# Fitting a minibinder to a Rickettsia repeat protein

Let's begin with a glutamate. It sits on a helix of our target, a tetratricopeptide repeat-containing protein from Rickettsia, and puts a negative charge right beside a hydrophobic patch. Facing it is a helical minibinder of 93 residues. Every structure and binding change we discuss is a computer prediction, and none has been observed experimentally.

Here is the target: MPNSYLEKAITVVNLNKHKEAKENFNLALKYKPNLIVEYEAIINALRKLGNNLRANEFEEKLKILKNYL

Here is the starting binder: SSDSLDEFLEKMKEKITKEIEKLAESGDLERAIKVAVLLIQVIADIIKKLRKSGKDFKKQIKAFEDLVEILLELYEKFEKEEEEEEEEEEEES

Folding the sequences together gives this model.
């Protein structure tokens, strides 16, 4: 299965392909307009649970995405 | 008793999982995603309250923690499926 647009965007960020990353983040948000709100809710819930490992995983992706807004 | 509680908690996890999967299979992935995220938030609040109660809810907390992990896996699966469906629709138009 091909990676999601979010996964593609993060991959190309790690390769310093800034323009391609922005394009893939825009596609991710186009198809999933609630993505940011969903991630914020999940991160908050995981922090409440003390599951910081999983919360960090979601938070890192969100931080990278927000740098391209 | 303890065995009865264990059985109840396992059936609870199974039923919630099946109902969310039924929403997704009916083609309502957006609603299935919203329900999964809502439940994760509600369950986190329940666990926090159980931990603060001063009573031994170790089994219930573990079952709810397991359910949160199941819901996270379903969320990631459904988001990927939703994106694939939207991409396929654009390619056909």
């Amino acid at each position: 299965m091909p990676n999601s647009y979010l996964e593609k965007a993060i991959t190309v960020v790690n390769l310093n392909k800034h323009k391609e990353a922005k394009e893939n983040f825009n596609l991710a948000l186009k198809y999933k307009p609630n993505l940011i709100v969903e991630y914020e809710a999940i991160i908050n819930a995981l922090r409440k649970l003390g599951n910081n490992l999983r919360a960090n995983e979601f938070e890192e992706k969100l931080k990278i995405l927000k740098n391209y807004l | 008793s303890s065995d009865s509680l264990d059985e109840f908690l396992e059936k609870m996890k199974e039923k919630i999982t099946k109902e969310i999967e039924k929403l997704a299979e009916s083609g309502d992935l957006e609603r299935a995603i919203k329900v999964a995220v809502l439940l994760i938030q509600v369950i986190a609040d329940i666990i926090k309250k159980l931990r603060k109660s001063g009573k031994d809810f170790k089994k219930q907390i573990k079952a709810f923690e397991d359910l949160v992990e199941i819901l996270l896996e379903l969320y990631e699966k459904f988001e990927k499926e939703e994106e694939e469906e939207e991409e396929e629709e654009e390619e056909e138009s």

That glutamate is the target's E38, and the patch includes I42, A45, L49 and F58, bordered by K48 and R54. The binder covers this area with helices 2 and 3. Helix 3 then extends a glutamate-rich stretch toward the target's Y5, Y31 and K32. Each variant is one mutation of the best design so far, which we call the parent.

## 1. E83M

E83M, on helix 3, is predicted to impair binding. The binder's glutamate forms a salt bridge with target K32 and a hydrogen bond to the backbone of target Y5. Methionine gives up both, and trades packing against the target's Y5 and Y31 for L6 and A28. Nearby, binder E79 and E87 also lose polar contacts. Gains elsewhere apparently cannot compensate, so we keep the parent.

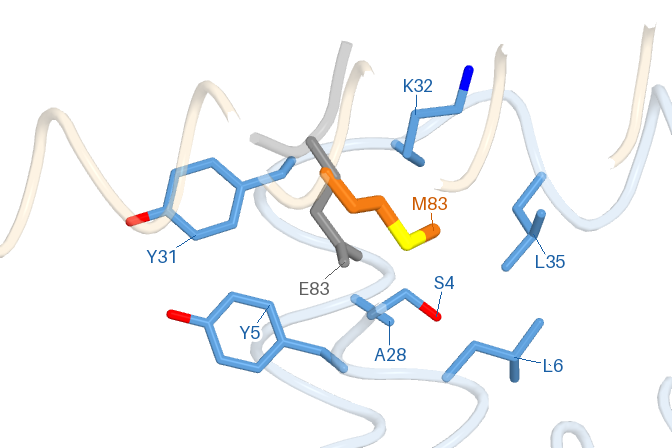
E83M, with the old side chain in gray, the new one in orange, and target residues including Y5, Y31 and K32 in blue. Only one of the repeated predictions is pictured each time, with dashes for its possible hydrogen bonds; the text goes by what most predictions agree on, which may be fewer bonds.

## 2. K34Q

On helix 2, K34Q scores about level with the parent. The lysine only grazes target N34, and glutamine finds no lasting partner. There seems to be little here to lose, and we leave the lysine in place.

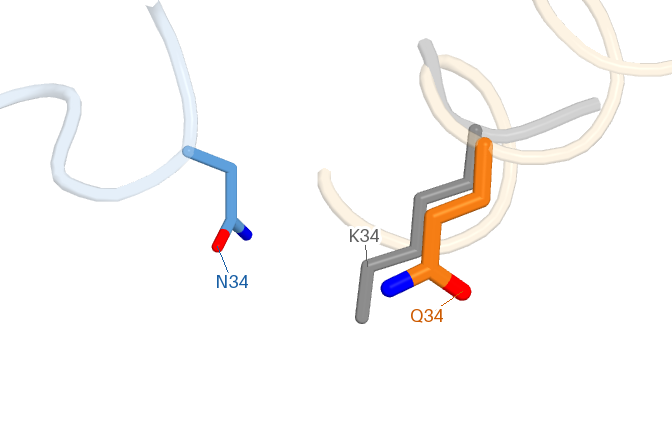
K34Q, shown with target N34.

## 3. V68M

With V68M, predicted affinity falls sharply. Valine on helix 3 rests against target L49, whereas methionine makes no stable contact with the target. Both are hydrophobic, so shape is the likely issue: a short, branched side chain may fit where a long, flexible one cannot settle. Valine stays.

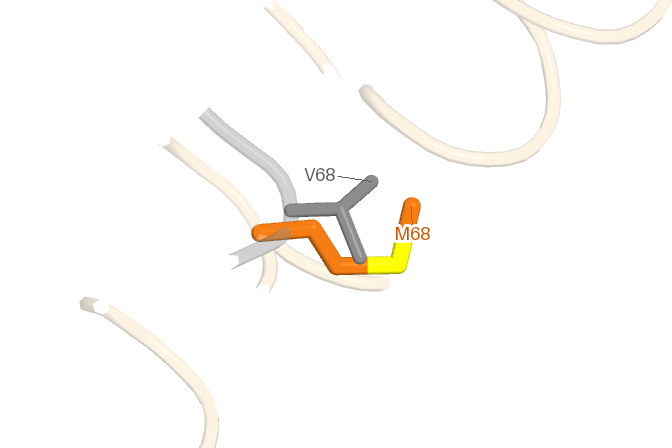
V68M, with the old binder superimposed on the new pose and no target residue near enough to draw.

## 4. R51V

R51V scores far below the parent. Arginine reaches from helix 2 to hydrogen-bond with the backbone of target L49, and valine has neither the reach nor a side-chain donor. That bond may help position the binder, but the variant cannot be placed reliably on the target, so this remains a guess. We keep arginine.

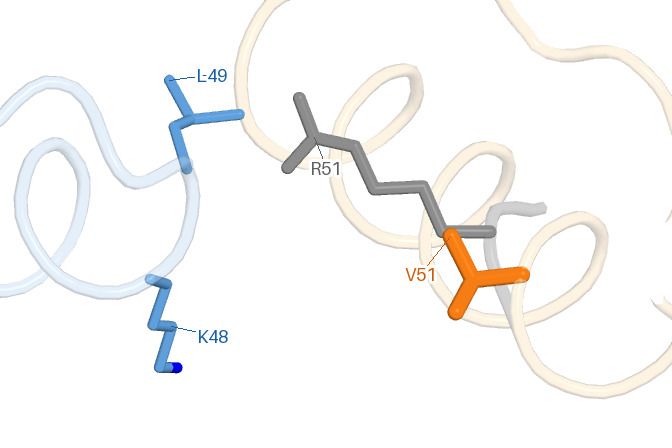
R51V overlaid on the parent's pose, beside target K48 and L49.

## 5. E84T

E84T leaves predicted binding essentially unchanged. This helix 3 glutamate just brushes target M1, and threonine has no consistent contact. Elsewhere, binder E79 gains a hydrogen bond to target Y39, while binder E90 loses its salt bridge to target K30. These shifts may cancel or simply matter little, and the mutation is not kept.

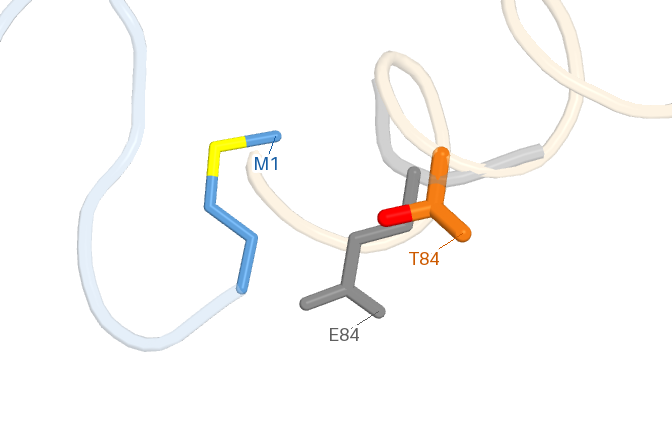
E84T, shown with target M1.

## 6. E83F

Predicted affinity falls with E83F. The ring packs against the target's S4, Y5, A28 and K32, but it cannot reproduce glutamate's salt bridge or its hydrogen bond to the backbone. Binder E87 again loses its hydrogen bond to target Y5. As with methionine, hydrophobic contact seems a poor substitute for polar bonds here, so glutamate remains.

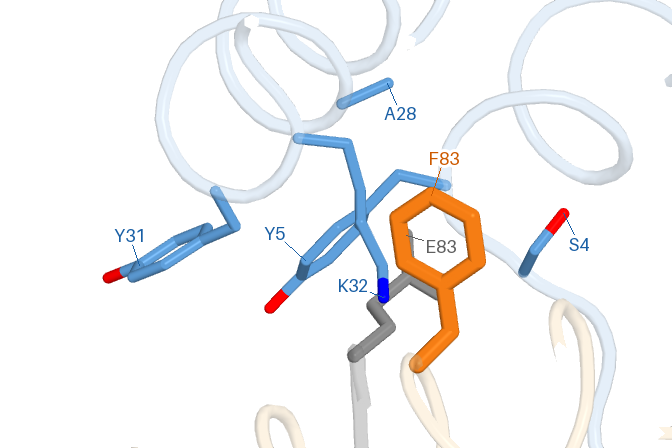
E83F among target S4, Y5, A28, Y31 and K32.

## 7. I40T

I40T, on helix 2, scores much like the parent. Isoleucine only skims the target's I42 and A45, and threonine still skims A45. The position probably lies too far from the patch for a smaller, more polar residue to matter. We continue with isoleucine.

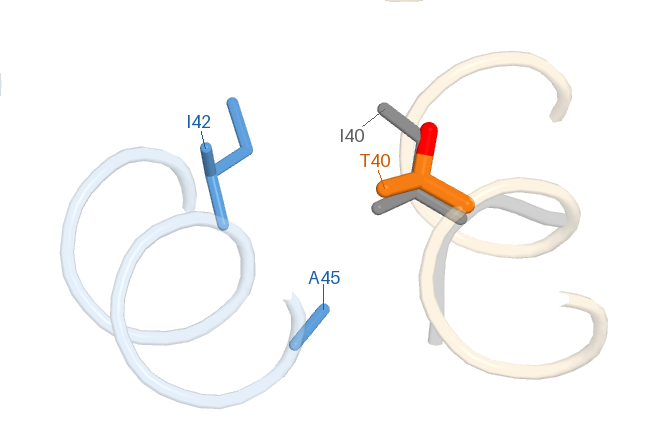
I40T near target I42 and A45.

## 8. V37I

V37I is predicted to improve binding. Valine on helix 2 lies against target E38. Isoleucine holds that contact and also reaches target I42, although binder Q41 loses its packing with target A41. The likely benefit is that one extra carbon extends into the hydrophobic patch while preserving the branched shape. This variant becomes the parent.

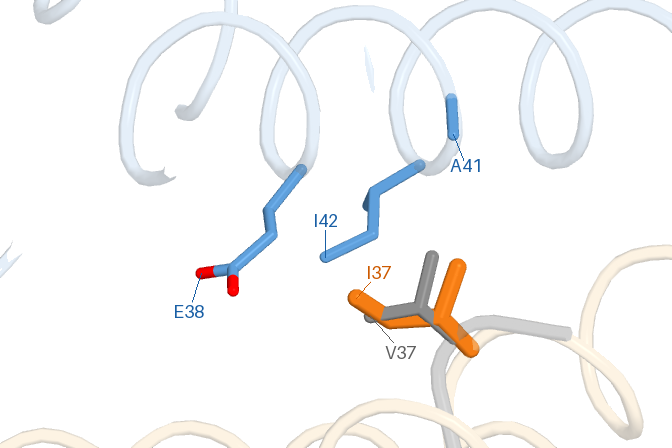
V37I with target E38, A41 and I42.

## 9. L72P

L72P brings a steep fall in predicted affinity. In the parent, leucine nestles against the target's I42, L46 and F58. Proline lacks both leucine's reach and the backbone hydrogen-bond donor that a helix needs, so it may disturb the packing and helix 3 together. The variant has no trustworthy bound arrangement from which to separate those effects, and we discard it.

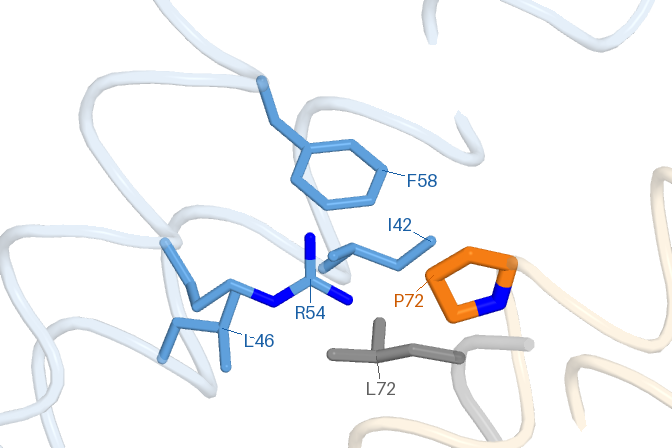
L72P overlaid on the parent's pose, with target I42, L46, R54 and F58.

## 10. K80M

Predicted affinity holds steady with K80M. The lysine on helix 3 pairs with target E7, while methionine lies against the target's N3 and S4. Here, exchanging a salt bridge for packing looks like an even trade, and the parent stands.

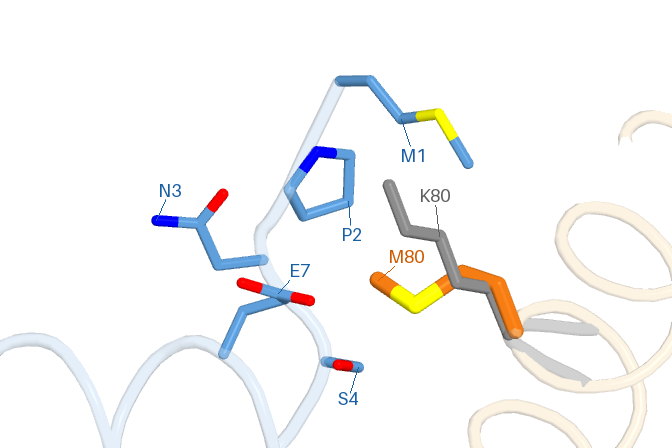
K80M with target residues including N3, S4 and E7.

## 11. E86Y

E86Y is predicted to impair binding severely. Yet glutamate and tyrosine, at this spot late in helix 3, both pack against target Y31. The contacts do not explain the drop. Added bulk or lost charge could be responsible, but we cannot tell, and we keep glutamate.

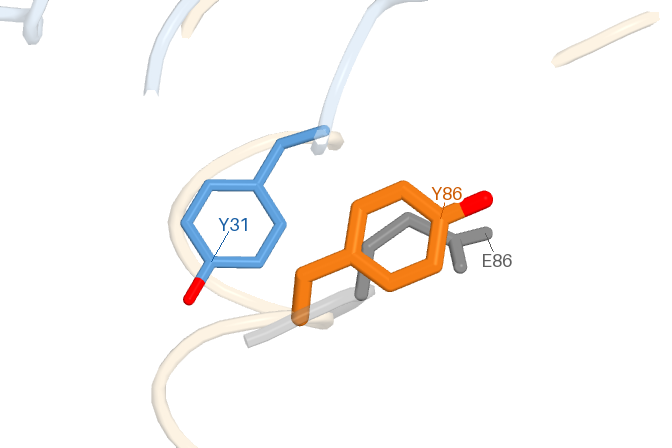
E86Y beside target Y31.

## 12. E82D

The E82D variant scores far below its parent. Glutamate hardly reaches target K32, while aspartate forms a salt bridge with it, and binder E76 gains another with target R54. However, binder E83 loses its own bridge to that lysine, and binder L72 loses contact with target I42. Perhaps the shorter side chain shifts how helix 3 sits. Notice that new salt bridges need not mean a better design; we leave this one behind.

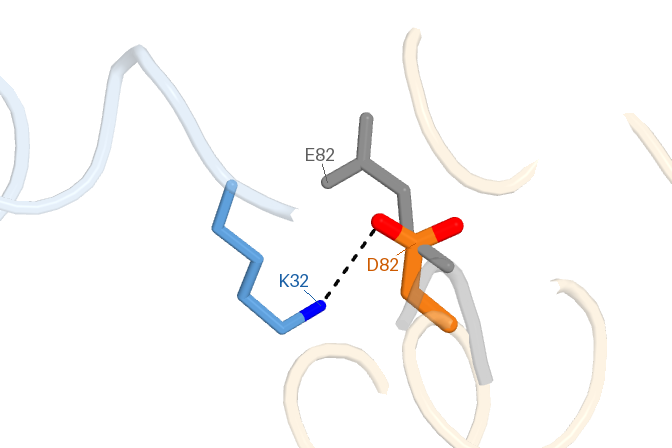
E82D beside target K32.

## 13. A44V

With A44V, predicted affinity falls. Alanine on helix 2 fits against the target's A45 and L49. Valine adds target K48, and other contacts appear elsewhere, but binder V68 comes away from target L49. That same contact disappears in V68M. The larger residue plausibly props the surfaces apart, so alanine stays.

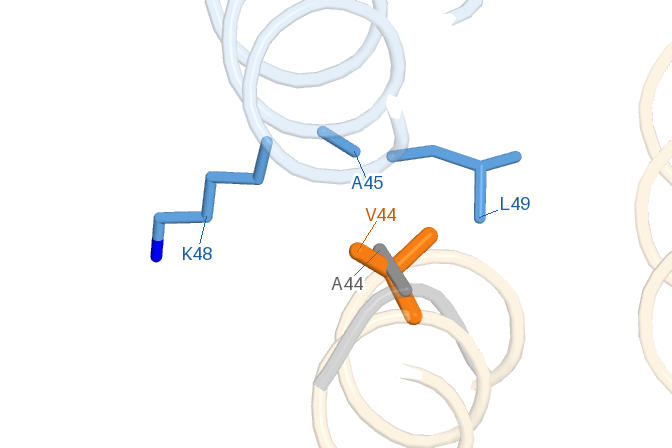
A44V with target A45, K48 and L49.

## 14. E79S

E79S scores above the parent. The helix 3 glutamate packs against target K32, but also holds its negative charge close to target E38. Small, neutral serine removes that pairing and hydrogen-bonds to the lysine, while binder A44 and K48 gain packing against the target's K48. Relief of repulsion is a reasonable explanation, though perhaps a partial one, since binder E82 now approaches target E38. We carry E79S forward alongside V37I.

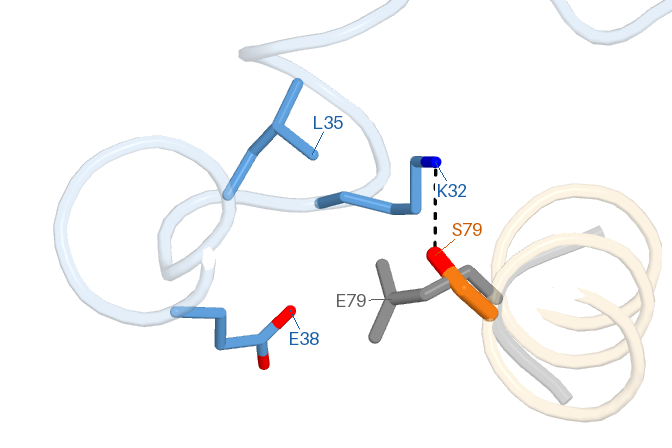
E79S with target K32, L35 and E38.

## 15. E83M

In this new parent, E83M is again predicted to impair binding. This time glutamate has no salt bridge to lose. Methionine picks up the target's L6, A28 and L35, but leaves Y31 and bonds to target Y5 only backbone to backbone. Binder S79 also loses its hydrogen bond, and binder L72 its contact with target I42. Every replacement here removes glutamate's side-chain bond to the target backbone, which suggests that this bond matters. We retain E83.

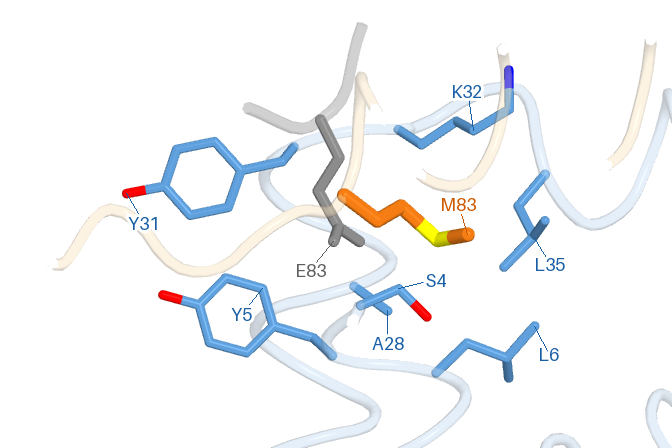
E83M among target residues including Y5, Y31, K32 and L35.

## 16. E87G

E87G scores below the parent. Glutamate hydrogen-bonds to target Y5 and lies against both it and target Y31, whereas glycine keeps only a faint touch on Y31. Helix 2 loses contacts too, including that between binder I37 and target I42. Glycine may loosen helix 3 as well as removing a useful side chain, and we do not keep it.

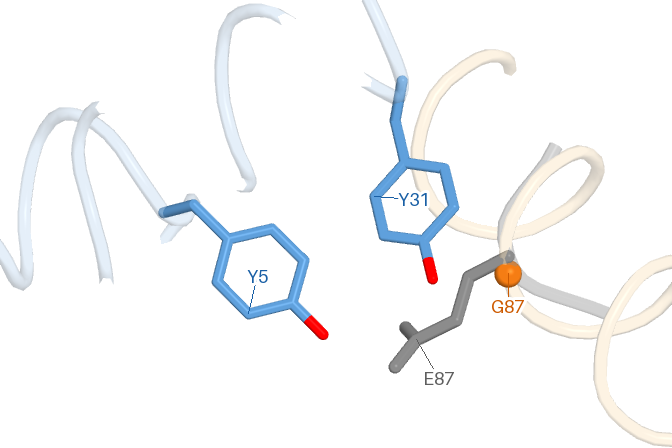
E87G with target Y5 and Y31.

## 17. E84F

E84F makes no appreciable difference to predicted binding. Glutamate grazes the target's M1 and P2, and phenylalanine settles against M1, while binder A44 and K48 lose their packing with target K48. Together with E84T, this suggests a tolerant, peripheral position. The parent is unchanged.

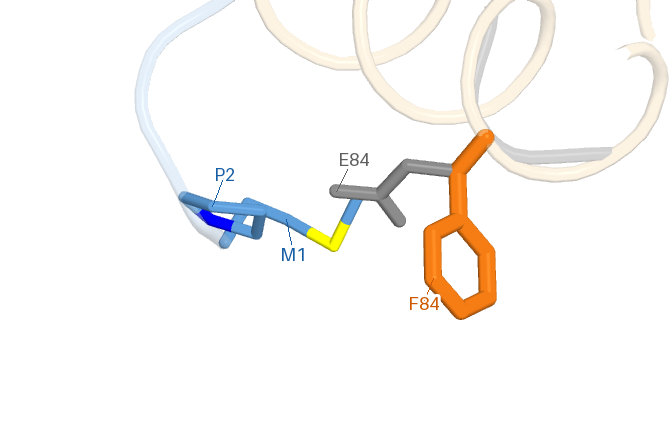
E84F near target M1 and P2.

## What this target wants

Our best design carries V37I+E79S, and its predicted binding is far better than that of the start, with a confidently modelled interface.

Here is its sequence: SSDSLDEFLEKMKEKITKEIEKLAESGDLERAIKVAILLIQVIADIIKKLRKSGKDFKKQIKAFEDLVEILLELYEKFSKEEEEEEEEEEEES

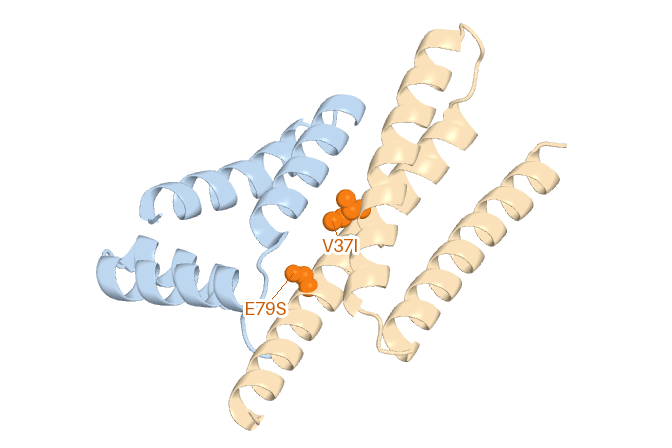
The final complex, with the target in pale blue, the binder in pale orange, and the side chains changed by V37I+E79S as orange spheres.

So what do the predictions favor? Over the target's hydrophobic patch, they favor closely fitted binder side chains: isoleucine at 37, alanine at 44, valine at 68 and leucine at 72. Around the rim, they favor keeping binder R51, which bonds to the target backbone. Binder D45 and E69 form salt bridges with target K48 and R54, though no variant tests them.

Near target E38, where binder Y75 supplies a hydrogen bond, the predictions prefer a small, neutral serine to glutamate at binder position 79. Farther along helix 3, facing the target's Y5, Y31 and K32, they favor glutamate at 82, 83, 86 and 87 over every replacement tried. Binder positions 34, 40, 80 and 84 appear more forgiving.

They argue against extra bulk at binder positions 44 and 68, valine at 51, a shorter acid at 82, hydrophobic or aromatic replacements at 83 and 86, and helix-weakening residues at 72 and 87. In these models, a new contact is worth most when the surrounding fit survives it.